Side chain choices for a minibinder against a Nocardia phosphoribosyltransferase

A methionine in a surface loop was the most distinctive residue of this site on the target, a phosphoribosyltransferase from Nocardia. Every complex described here was modelled, and every binding outcome was a prediction from those models, not a measurement.

Target sequence: MDRTARSGDHSGRRTHQRSLFLDRRDAGRRLAYQLQAFRGPDVVTLGVPRGGLAVAYEVAAALRVPLDTVVVNKLRVPYRPDLTFGAVAEHDTKLIDEVVVRGAMLTAAEITAAERHGSDRLRRRCQRFHPHGRRAELHGRTALVIDDGVRTGITARTACQAAYRRGAVRVVLAVPVAPHRIARTLSYYADKVVCLETPAQIRTIGQAYQRFDTLTDTEVDGLLRGDTASPRMGPRNHEAGRGTTT

Starting binder: MKEYTEEELMYLLYEMLKSYEPSNVDDFIELFEKFLEKNHPEAAEFLRSDKDMRDTIRERAKLYFQ

Co-folded model of the target and the binder:
């Protein structure tokens, strides 16, 4: 769609700025401002690893609520790995985009193989992002499902469904950026959607960010440890060195 | 003559579909052949020479309309 009306409107002056956010931490702090109503003992923040974890950390810190993760693995077209046809997530959650499946001409065998591979990866990543098997209890609670952006919505939809299946009685999807058309559909999959910016087009989520580096393992560990930073083992944690370092 | 895998041809087929909307399987095959002649003539030659691959591509085309 031609955006000349916005350019001539000058409500945005320079509407095609290079980035909307400095980095994921900046986006998370701005998102938290819009989520102030969700303070309370019944709220848990779920970051979608990896990038969503940095955004979710800032939200959880600002609201003073627990941070946990919801792990989602995309299912990719084998001859177009940049193209996503579905996703799998915790609690036997699976979503398939039938439009992509048909347009990519995927066979039933290809779909089944991708699902198996995706589920195996999901199990390994869950071990990584739920250290010691710990998960925040969601029954009776509100889950704030947070990612660093939405492109097609398949990850966000799948994460929200997984949160409901994990016991959340209310799911709020909160993302810094999503394409306008996609943002309008997200309310079908969550009780509330908070989205800071809805440009007409997003080629990559990174376009919204000045700095969008892949989170390192060290950064991820720091974010997860900060969430579990209750002084659980202050004087002594003798199994920490053995601590099932996976 | 260069040989092509199914994966390579599926990639090219998907590239064609970015710009064309076939109306049925026969149209699909015709458009793909024209696309290859214009943009990837070695692939067009290979596809003409390999009946099993032509049959495979036709089966993929049927999935597009399912």
């Amino acid at each position: 769609m031609d955006r000349t009306a916005r350019s001539g409107d000058h409500s945005g002056r320079r509407t095609h700025q290079r980035s909307l956010f400095l980095d994921r931490r900046d986006a998370g702090r701005r998102l938290a401002y819009q989520l102030q109503a969700f303070r309370g003992p019944d709220v848990v923040t779920l970051g979608v690893p990896r990038g969503g974890l940095a955004v979710a950390y800032e939200v959880a810190a600002a609201l003073r609520v627990p941070l946990d993760t919801v792990v989602v693995n995309k299912l990719r077209v084998p001859y177009r790995p940049d193209l996503t046809f579905g996703a799998v997530a915790e609690h036997d959650t699976k979503l398939i985009d039938e439009v992509v499946v048909r347009g990519a001409m995927l066979t039933a065998a290809e779909i089944t193989a991708a699902e198996r591979h995706g589920s195996d990866r999901l199990r390994r990543r869950c071990q990584r992002f739920h250290p010691h098997g710990r998960r925040a209890e969601l029954h009776g609670r509100t889950a704030l499902v947070i990612d660093d952006g939405v492109r097609t919505g398949i990850t966000a939809r799948t994460a929200c469904q997984a949160a409901y299946r994990r016991g959340a009685v209310r799911v709020v999807l909160a993302v810094p950026v999503a394409p306008h058309r996609i943002a309008r559909t997200l309310s079908y999959y969550a009780d509330k959607v908070v989205c800071l910016e809805t440009p007409a087009q997003i080629r990559t989520i990174g376009q919204a960010y000045q700095r969008f580096d892949t989170l390192t393992d060290t950064e991820v560990d720091g974010l997860l440890r900060g969430d579990t930073a209750s002084p659980r083992m202050g004087p002594r944690n003798h199994e920490a060195g053995r601590g099932t370092t996976t | 003559m260069k040989e092509y895998t199914e994966e390579e041809l599926m990639y090219l087929l998907y590239e064609m579909l970015k710009s064309y909307e076939p109306s049925n399987v026969d149209d699909f095959i015709e458009l793909f052949e024209k696309f290859l002649e214009k943009n990837h003539p070695e692939a067009a030659e290979f596809l003409r020479s390999d009946k099993d691959m032509r049959d495979t591509i036709r089966e993929r085309a049927k999935l597009y309309f399912q």

That methionine, Met105, lay against the binder's Met10, Leu13 and Leu17 in helix 1, Phe28 in helix 2, and Arg60, Leu63 and Tyr64 in helix 4. Helix 1 also met the target's Tyr79, Arg80 and Leu83. Each design added one mutation to the incumbent, the best binder so far, and was compared with it.

Design 1 put glutamine in place of Met10, which rested on the target's Tyr79 and Met105. Predicted affinity was far lower, and no reliable binding pose emerged. A polar amide was probably a poor partner for these largely nonpolar side chains.

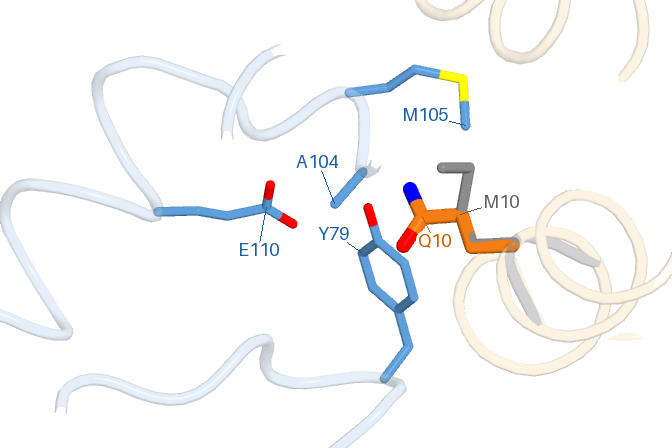
Glutamine (orange) in place of binder Met10 (gray), with target Tyr79, Ala104, Met105 and Glu110 in blue. Throughout, dashed lines are the polar contacts of just the one model drawn; the text counts only contacts that most of the models share.

Design 2 had tyrosine in place of Leu13, another neighbour of target Met105. It scored below the incumbent and could not be placed with confidence. The larger ring may have crowded the space around the methionine.

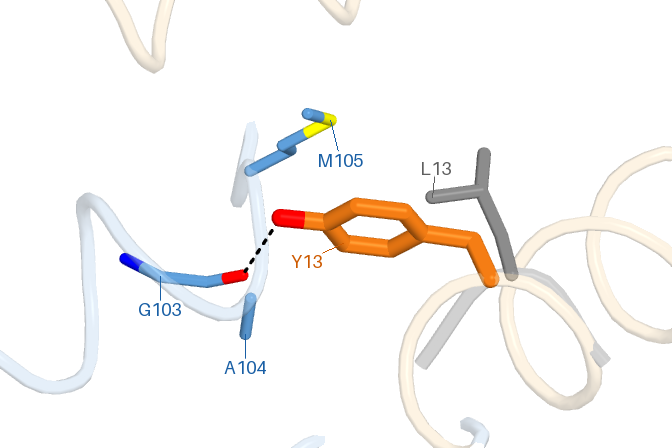
Tyrosine in place of binder Leu13, with target Gly103, Ala104 and Met105.

Design 3 carried leucine in place of Tyr64, whose side chain lay against target Met105. It underperformed heavily in silico, leaving the pose uncertain. Hydrophobic character alone was apparently insufficient at this end of helix 4.

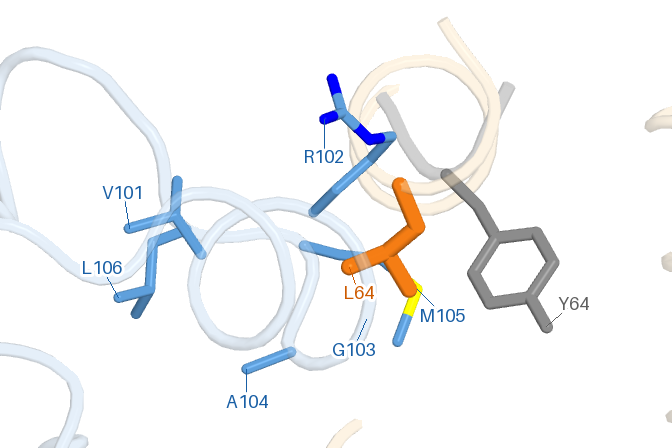
Leucine in place of binder Tyr64, with target residues Val101 through Leu106.

Design 4 introduced phenylalanine in place of Met10, at the contact with target Tyr79 and Met105. It scored far below the incumbent, with no dependable pose. Phenylalanine is nonpolar too, so its rigid bulk was the likelier problem.

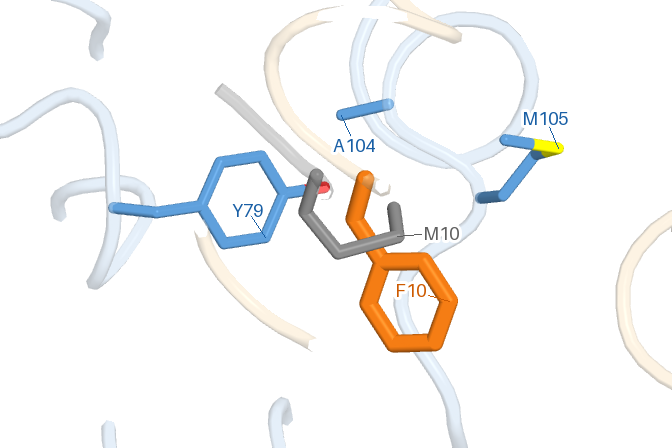
Phenylalanine in place of binder Met10, with target Tyr79, Ala104 and Met105.

Design 5 used aspartate in place of Tyr11, which leaned on target Arg80 from helix 1. Predicted affinity was essentially unchanged, and the incumbent stayed. Asp11 formed a salt bridge with Arg80, while binder Tyr14 left target Leu83, touched Met105 and hydrogen bonded to the Ala104 backbone. These gains and losses may have cancelled out.

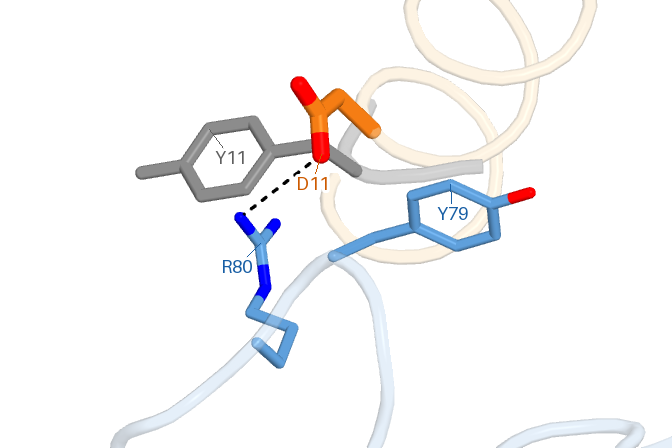
Aspartate in place of binder Tyr11, with target Tyr79 and Arg80.

Design 6 put glutamine in place of Tyr64, beside target Met105. This one underperformed in silico, and its position on the target was unresolved. A slim polar side chain presumably could not cover the methionine as the ring had.

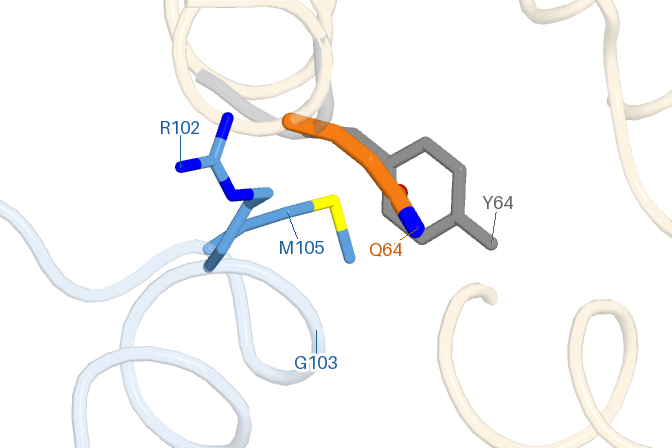
Glutamine in place of binder Tyr64, with target Arg102, Gly103 and Met105.

Design 7 had asparagine in place of Tyr14, which reached from helix 1 to the target's Arg80 and Leu83. Predicted affinity was much lower, and the model offered no trustworthy pose. Asparagine probably lacked the reach and flat surface to lie against both residues.

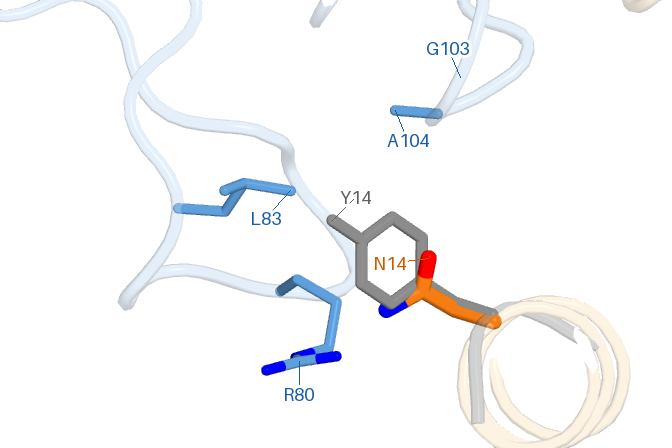
Asparagine in place of binder Tyr14, with target Arg80, Leu83, Gly103 and Ala104.

Design 8 carried methionine in place of Tyr64, again at the contact with target Met105. It scored far below the incumbent and gave no convincing pose. Together with the leucine result, this suggested a need for tyrosine's ring, its hydroxyl or both.

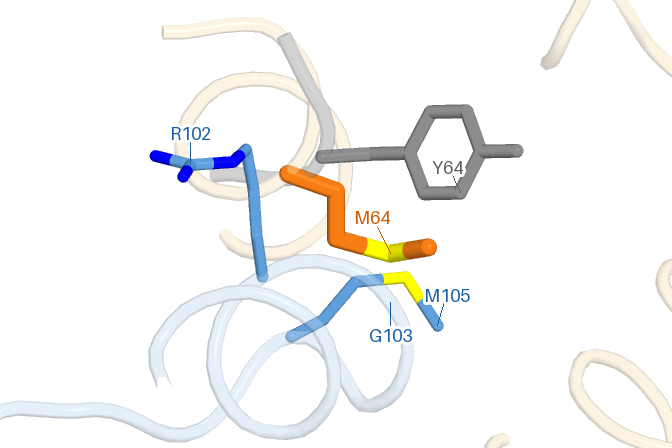
Methionine in place of binder Tyr64, with target Arg102, Gly103 and Met105.

Design 9 used phenylalanine in place of Tyr4, a loop residue with no consistent contact with the target. It scored about level with the incumbent and was not kept. Phe4 also stayed out of the interface, which likely explained why the hydroxyl mattered so little.

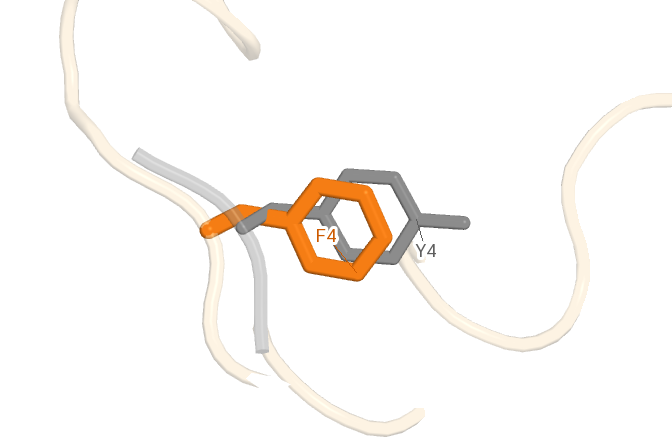
Phenylalanine in place of binder Tyr4, with no target residue near enough to draw.

Design 10 introduced aspartate in place of Phe28, which met target Met105 from helix 2. Predicted affinity was far lower, with the binding mode left in doubt. Burying a charge is costly, and here it may have disturbed both the methionine's pocket and the binder's own core.

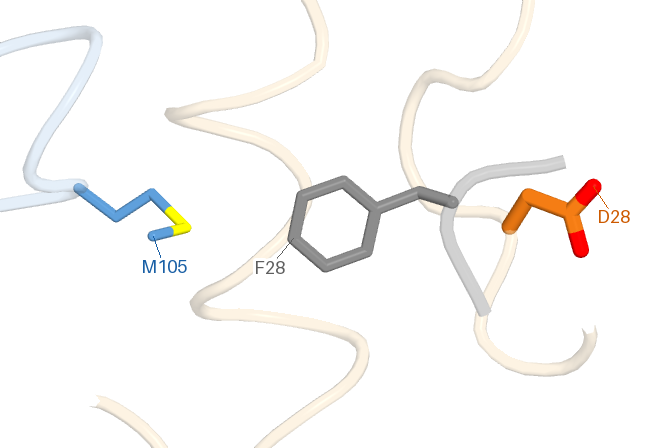
Aspartate in place of binder Phe28, with target Met105.

Design 11 put asparagine in place of Glu7, a helix 1 residue that only grazed the target's Pro78 and Tyr79. It outperformed the starting binder by a wide margin in silico and became the incumbent. Asn7 settled against Tyr79. A shorter, neutral amide probably sat more comfortably by the aromatic ring than a carboxylate, which prefers to stay hydrated.

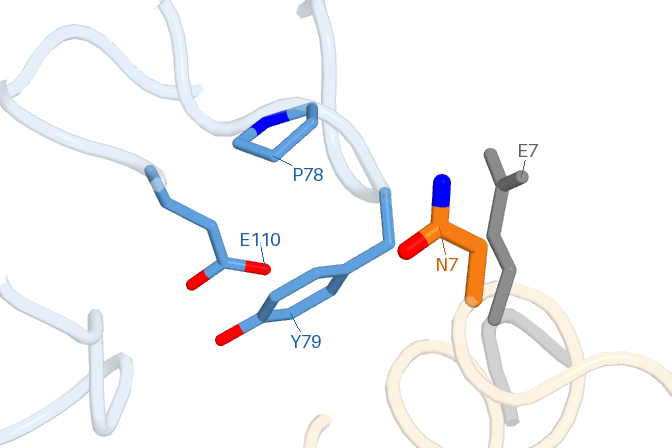
Asparagine in place of binder Glu7, with target Pro78, Tyr79 and Glu110.

Design 12 had serine in place of Arg60, which touched target Met105, hydrogen bonded to its backbone and formed a salt bridge with target Glu110. It scored far below the new incumbent, and no pose could be trusted. Serine, short and uncharged, was unlikely to reproduce those interactions.

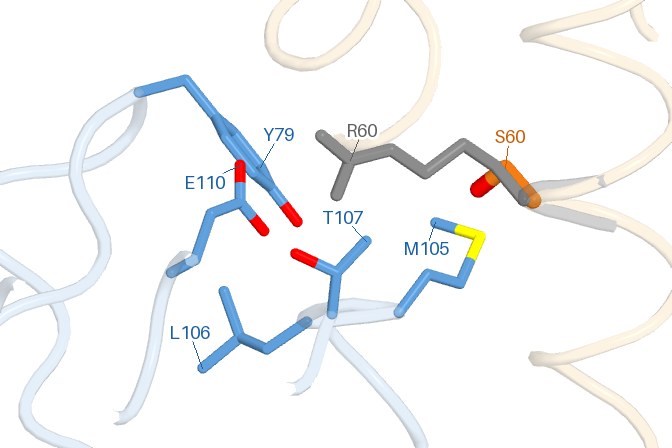
Serine in place of binder Arg60, with target Tyr79, Met105, Leu106, Thr107 and Glu110.

Design 13 carried leucine in place of Met10, which still contacted target Tyr79 and Met105. Predicted affinity was higher, so Leu10 joined Asn7 in the incumbent. Leucine kept the Tyr79 contact but gave up the one with Met105. Set beside glutamine and phenylalanine, both tried before Asn7 arrived, it suggested a preference for a compact aliphatic side chain, though the contacts alone did not explain the gain.

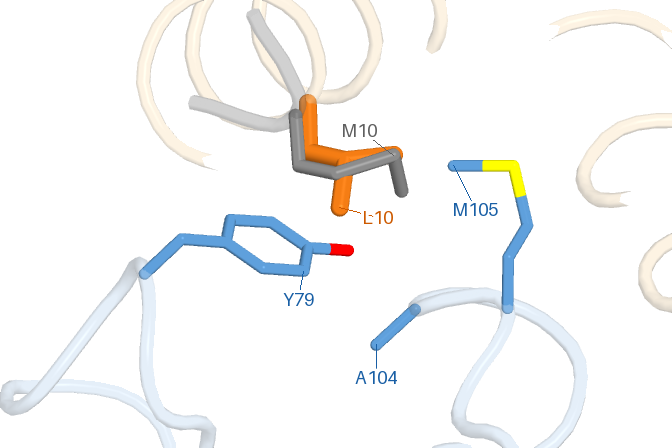
Leucine in place of binder Met10, with target Tyr79, Ala104 and Met105.

Design 14 used arginine in place of Tyr64, which by now covered target Gly103 as well as Met105. It underperformed the incumbent in silico. Arg64 hydrogen bonded to the Gly103 backbone but lost the tyrosine's packing, while binder Tyr14 picked up target Tyr79. The new contacts apparently fell short of replacing the ring.

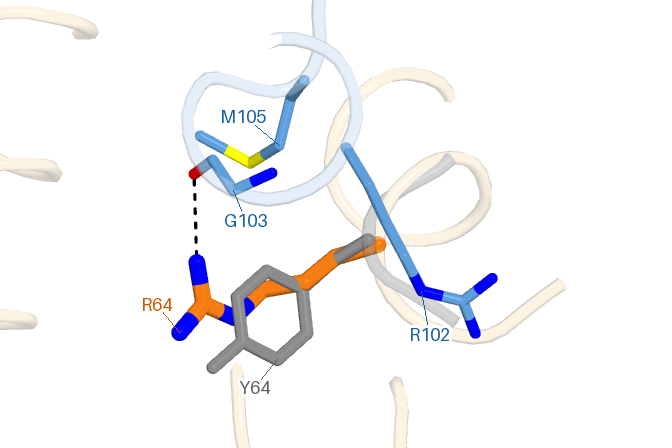
Arginine in place of binder Tyr64, with target Arg102, Gly103 and Met105.

Design 15 repeated glutamine in place of Tyr64, this time in a binder whose tyrosine rested on both Gly103 and Met105 of the target. Predicted affinity was far lower. Gln64 nevertheless touched Met105 and hydrogen bonded to the target backbone at Arg102 and Gly103. Tyrosine's broad, rigid surface seemed to be worth more than added hydrogen bonds.

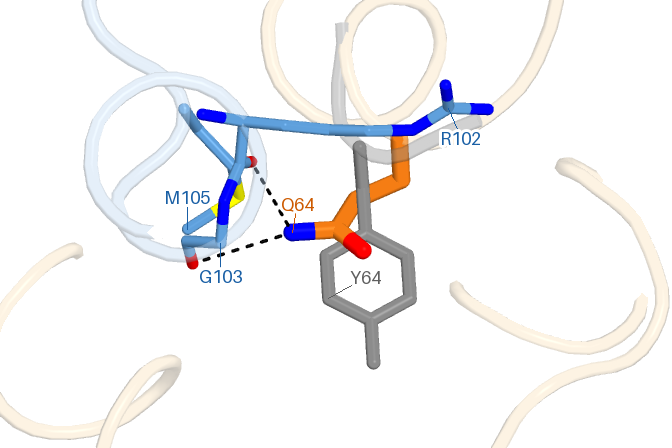
Glutamine in place of binder Tyr64, alongside target Arg102, Gly103 and Met105.

Design 16 put lysine in place of Phe28, the helix 2 contact with target Met105. It scored far below the incumbent. Lys28 made no lasting target contact, binder Arg60 shifted its packing from target Met105 to Thr107, and binder Tyr14 reached target Tyr79. Given the aspartate result, this position appeared to tolerate neither charge.

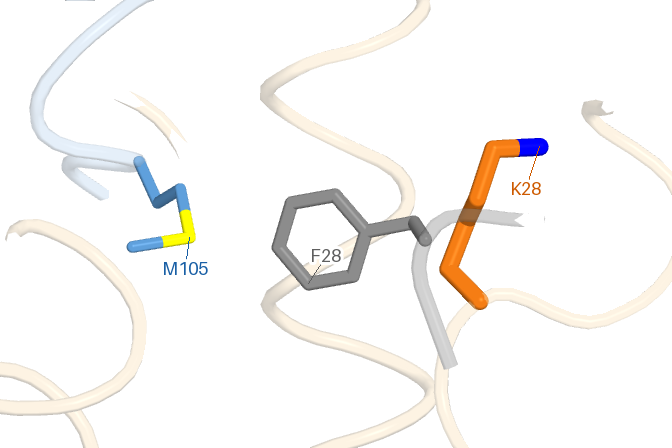
Lysine in place of binder Phe28, with target Met105.

Design 17 had methionine in place of Phe28, at the same contact with target Met105. It outperformed the incumbent in silico and replaced it. Met28 only brushed Met105, while binder Tyr14 gained target Tyr79 and binder Arg60 gained target Thr107. Both gains had also appeared with lysine, so they could not explain the result alone. A flexible nonpolar side chain may have let the helices adjust while preserving the core.

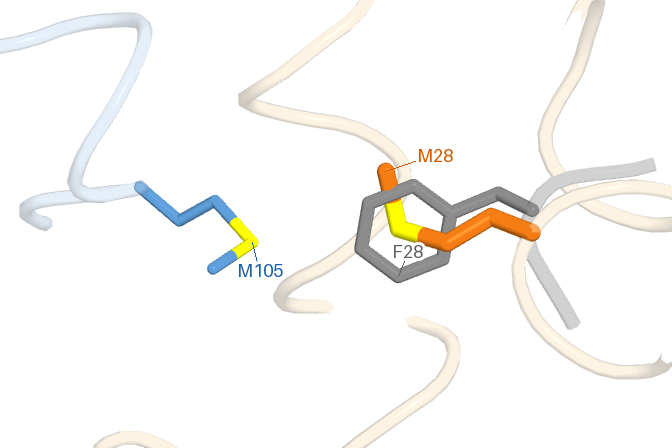
Methionine in place of binder Phe28, with target Met105.

Design 18 introduced tryptophan in place of Glu15, which formed a salt bridge from helix 1 to target Arg80. Predicted affinity was lower, so glutamate stayed. Trp15 made only a glancing contact with Arg80, and binder Lys18 no longer sat near that like charge. Losing the salt bridge probably outweighed any relief from repulsion.

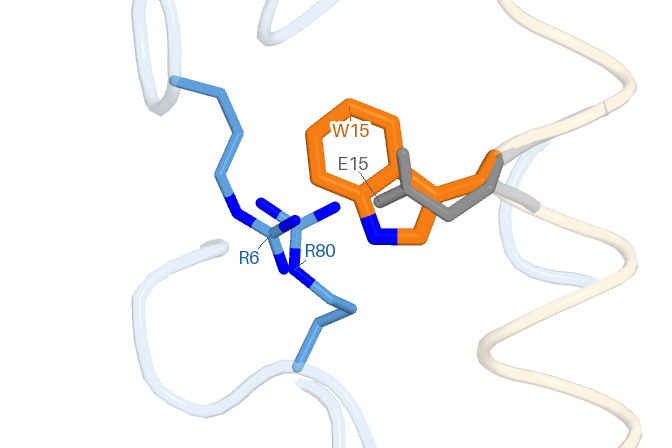
Tryptophan in place of binder Glu15, with target Arg6 and Arg80.

The best binder overall was design 17, with asparagine in place of Glu7, leucine in place of Met10 and methionine in place of Phe28. Its predicted affinity was far higher than the starting binder's, and its interface was modelled with confidence.

Final binder: MKEYTENELLYLLYEMLKSYEPSNVDDMIELFEKFLEKNHPEAAEFLRSDKDMRDTIRERAKLYFQ

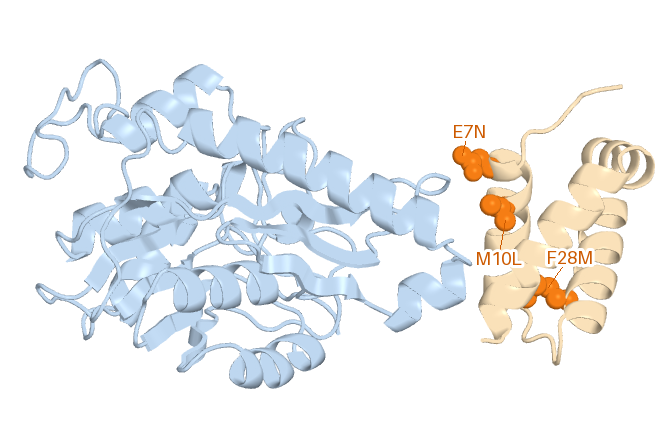
The whole final complex, with the target pale blue, the binder pale orange and the side chains changed from the start as orange spheres.

For this target, the predictions favored a nonpolar pocket around its Met105, lined by binder Leu13, Leu17, Leu63 and Tyr64, with tyrosine scoring above every substitute tried at position 64. Beside the pocket, they favored the long, positive binder Arg60, which engaged the target's Met105 backbone, Thr107 and Glu110. Binder position 28 did best uncharged and hydrophobic, with methionine ahead of phenylalanine.

Along helix 1, the models preferred neutral Asn7 and aliphatic Leu10 against target Tyr79, aromatic Tyr14 spanning the target's Tyr79, Arg80, Leu83, Gly103 and Ala104, and acidic Glu15 opposite target Arg80. Binder position 11 accepted tyrosine or aspartate, and position 4 tyrosine or phenylalanine. The binder changes predicted to weaken binding were a charge at 28, a polar amide at 10, an aromatic ring at 10, 13 or 15, a short polar side chain at 14 or 60, and loss of the tyrosine at 64.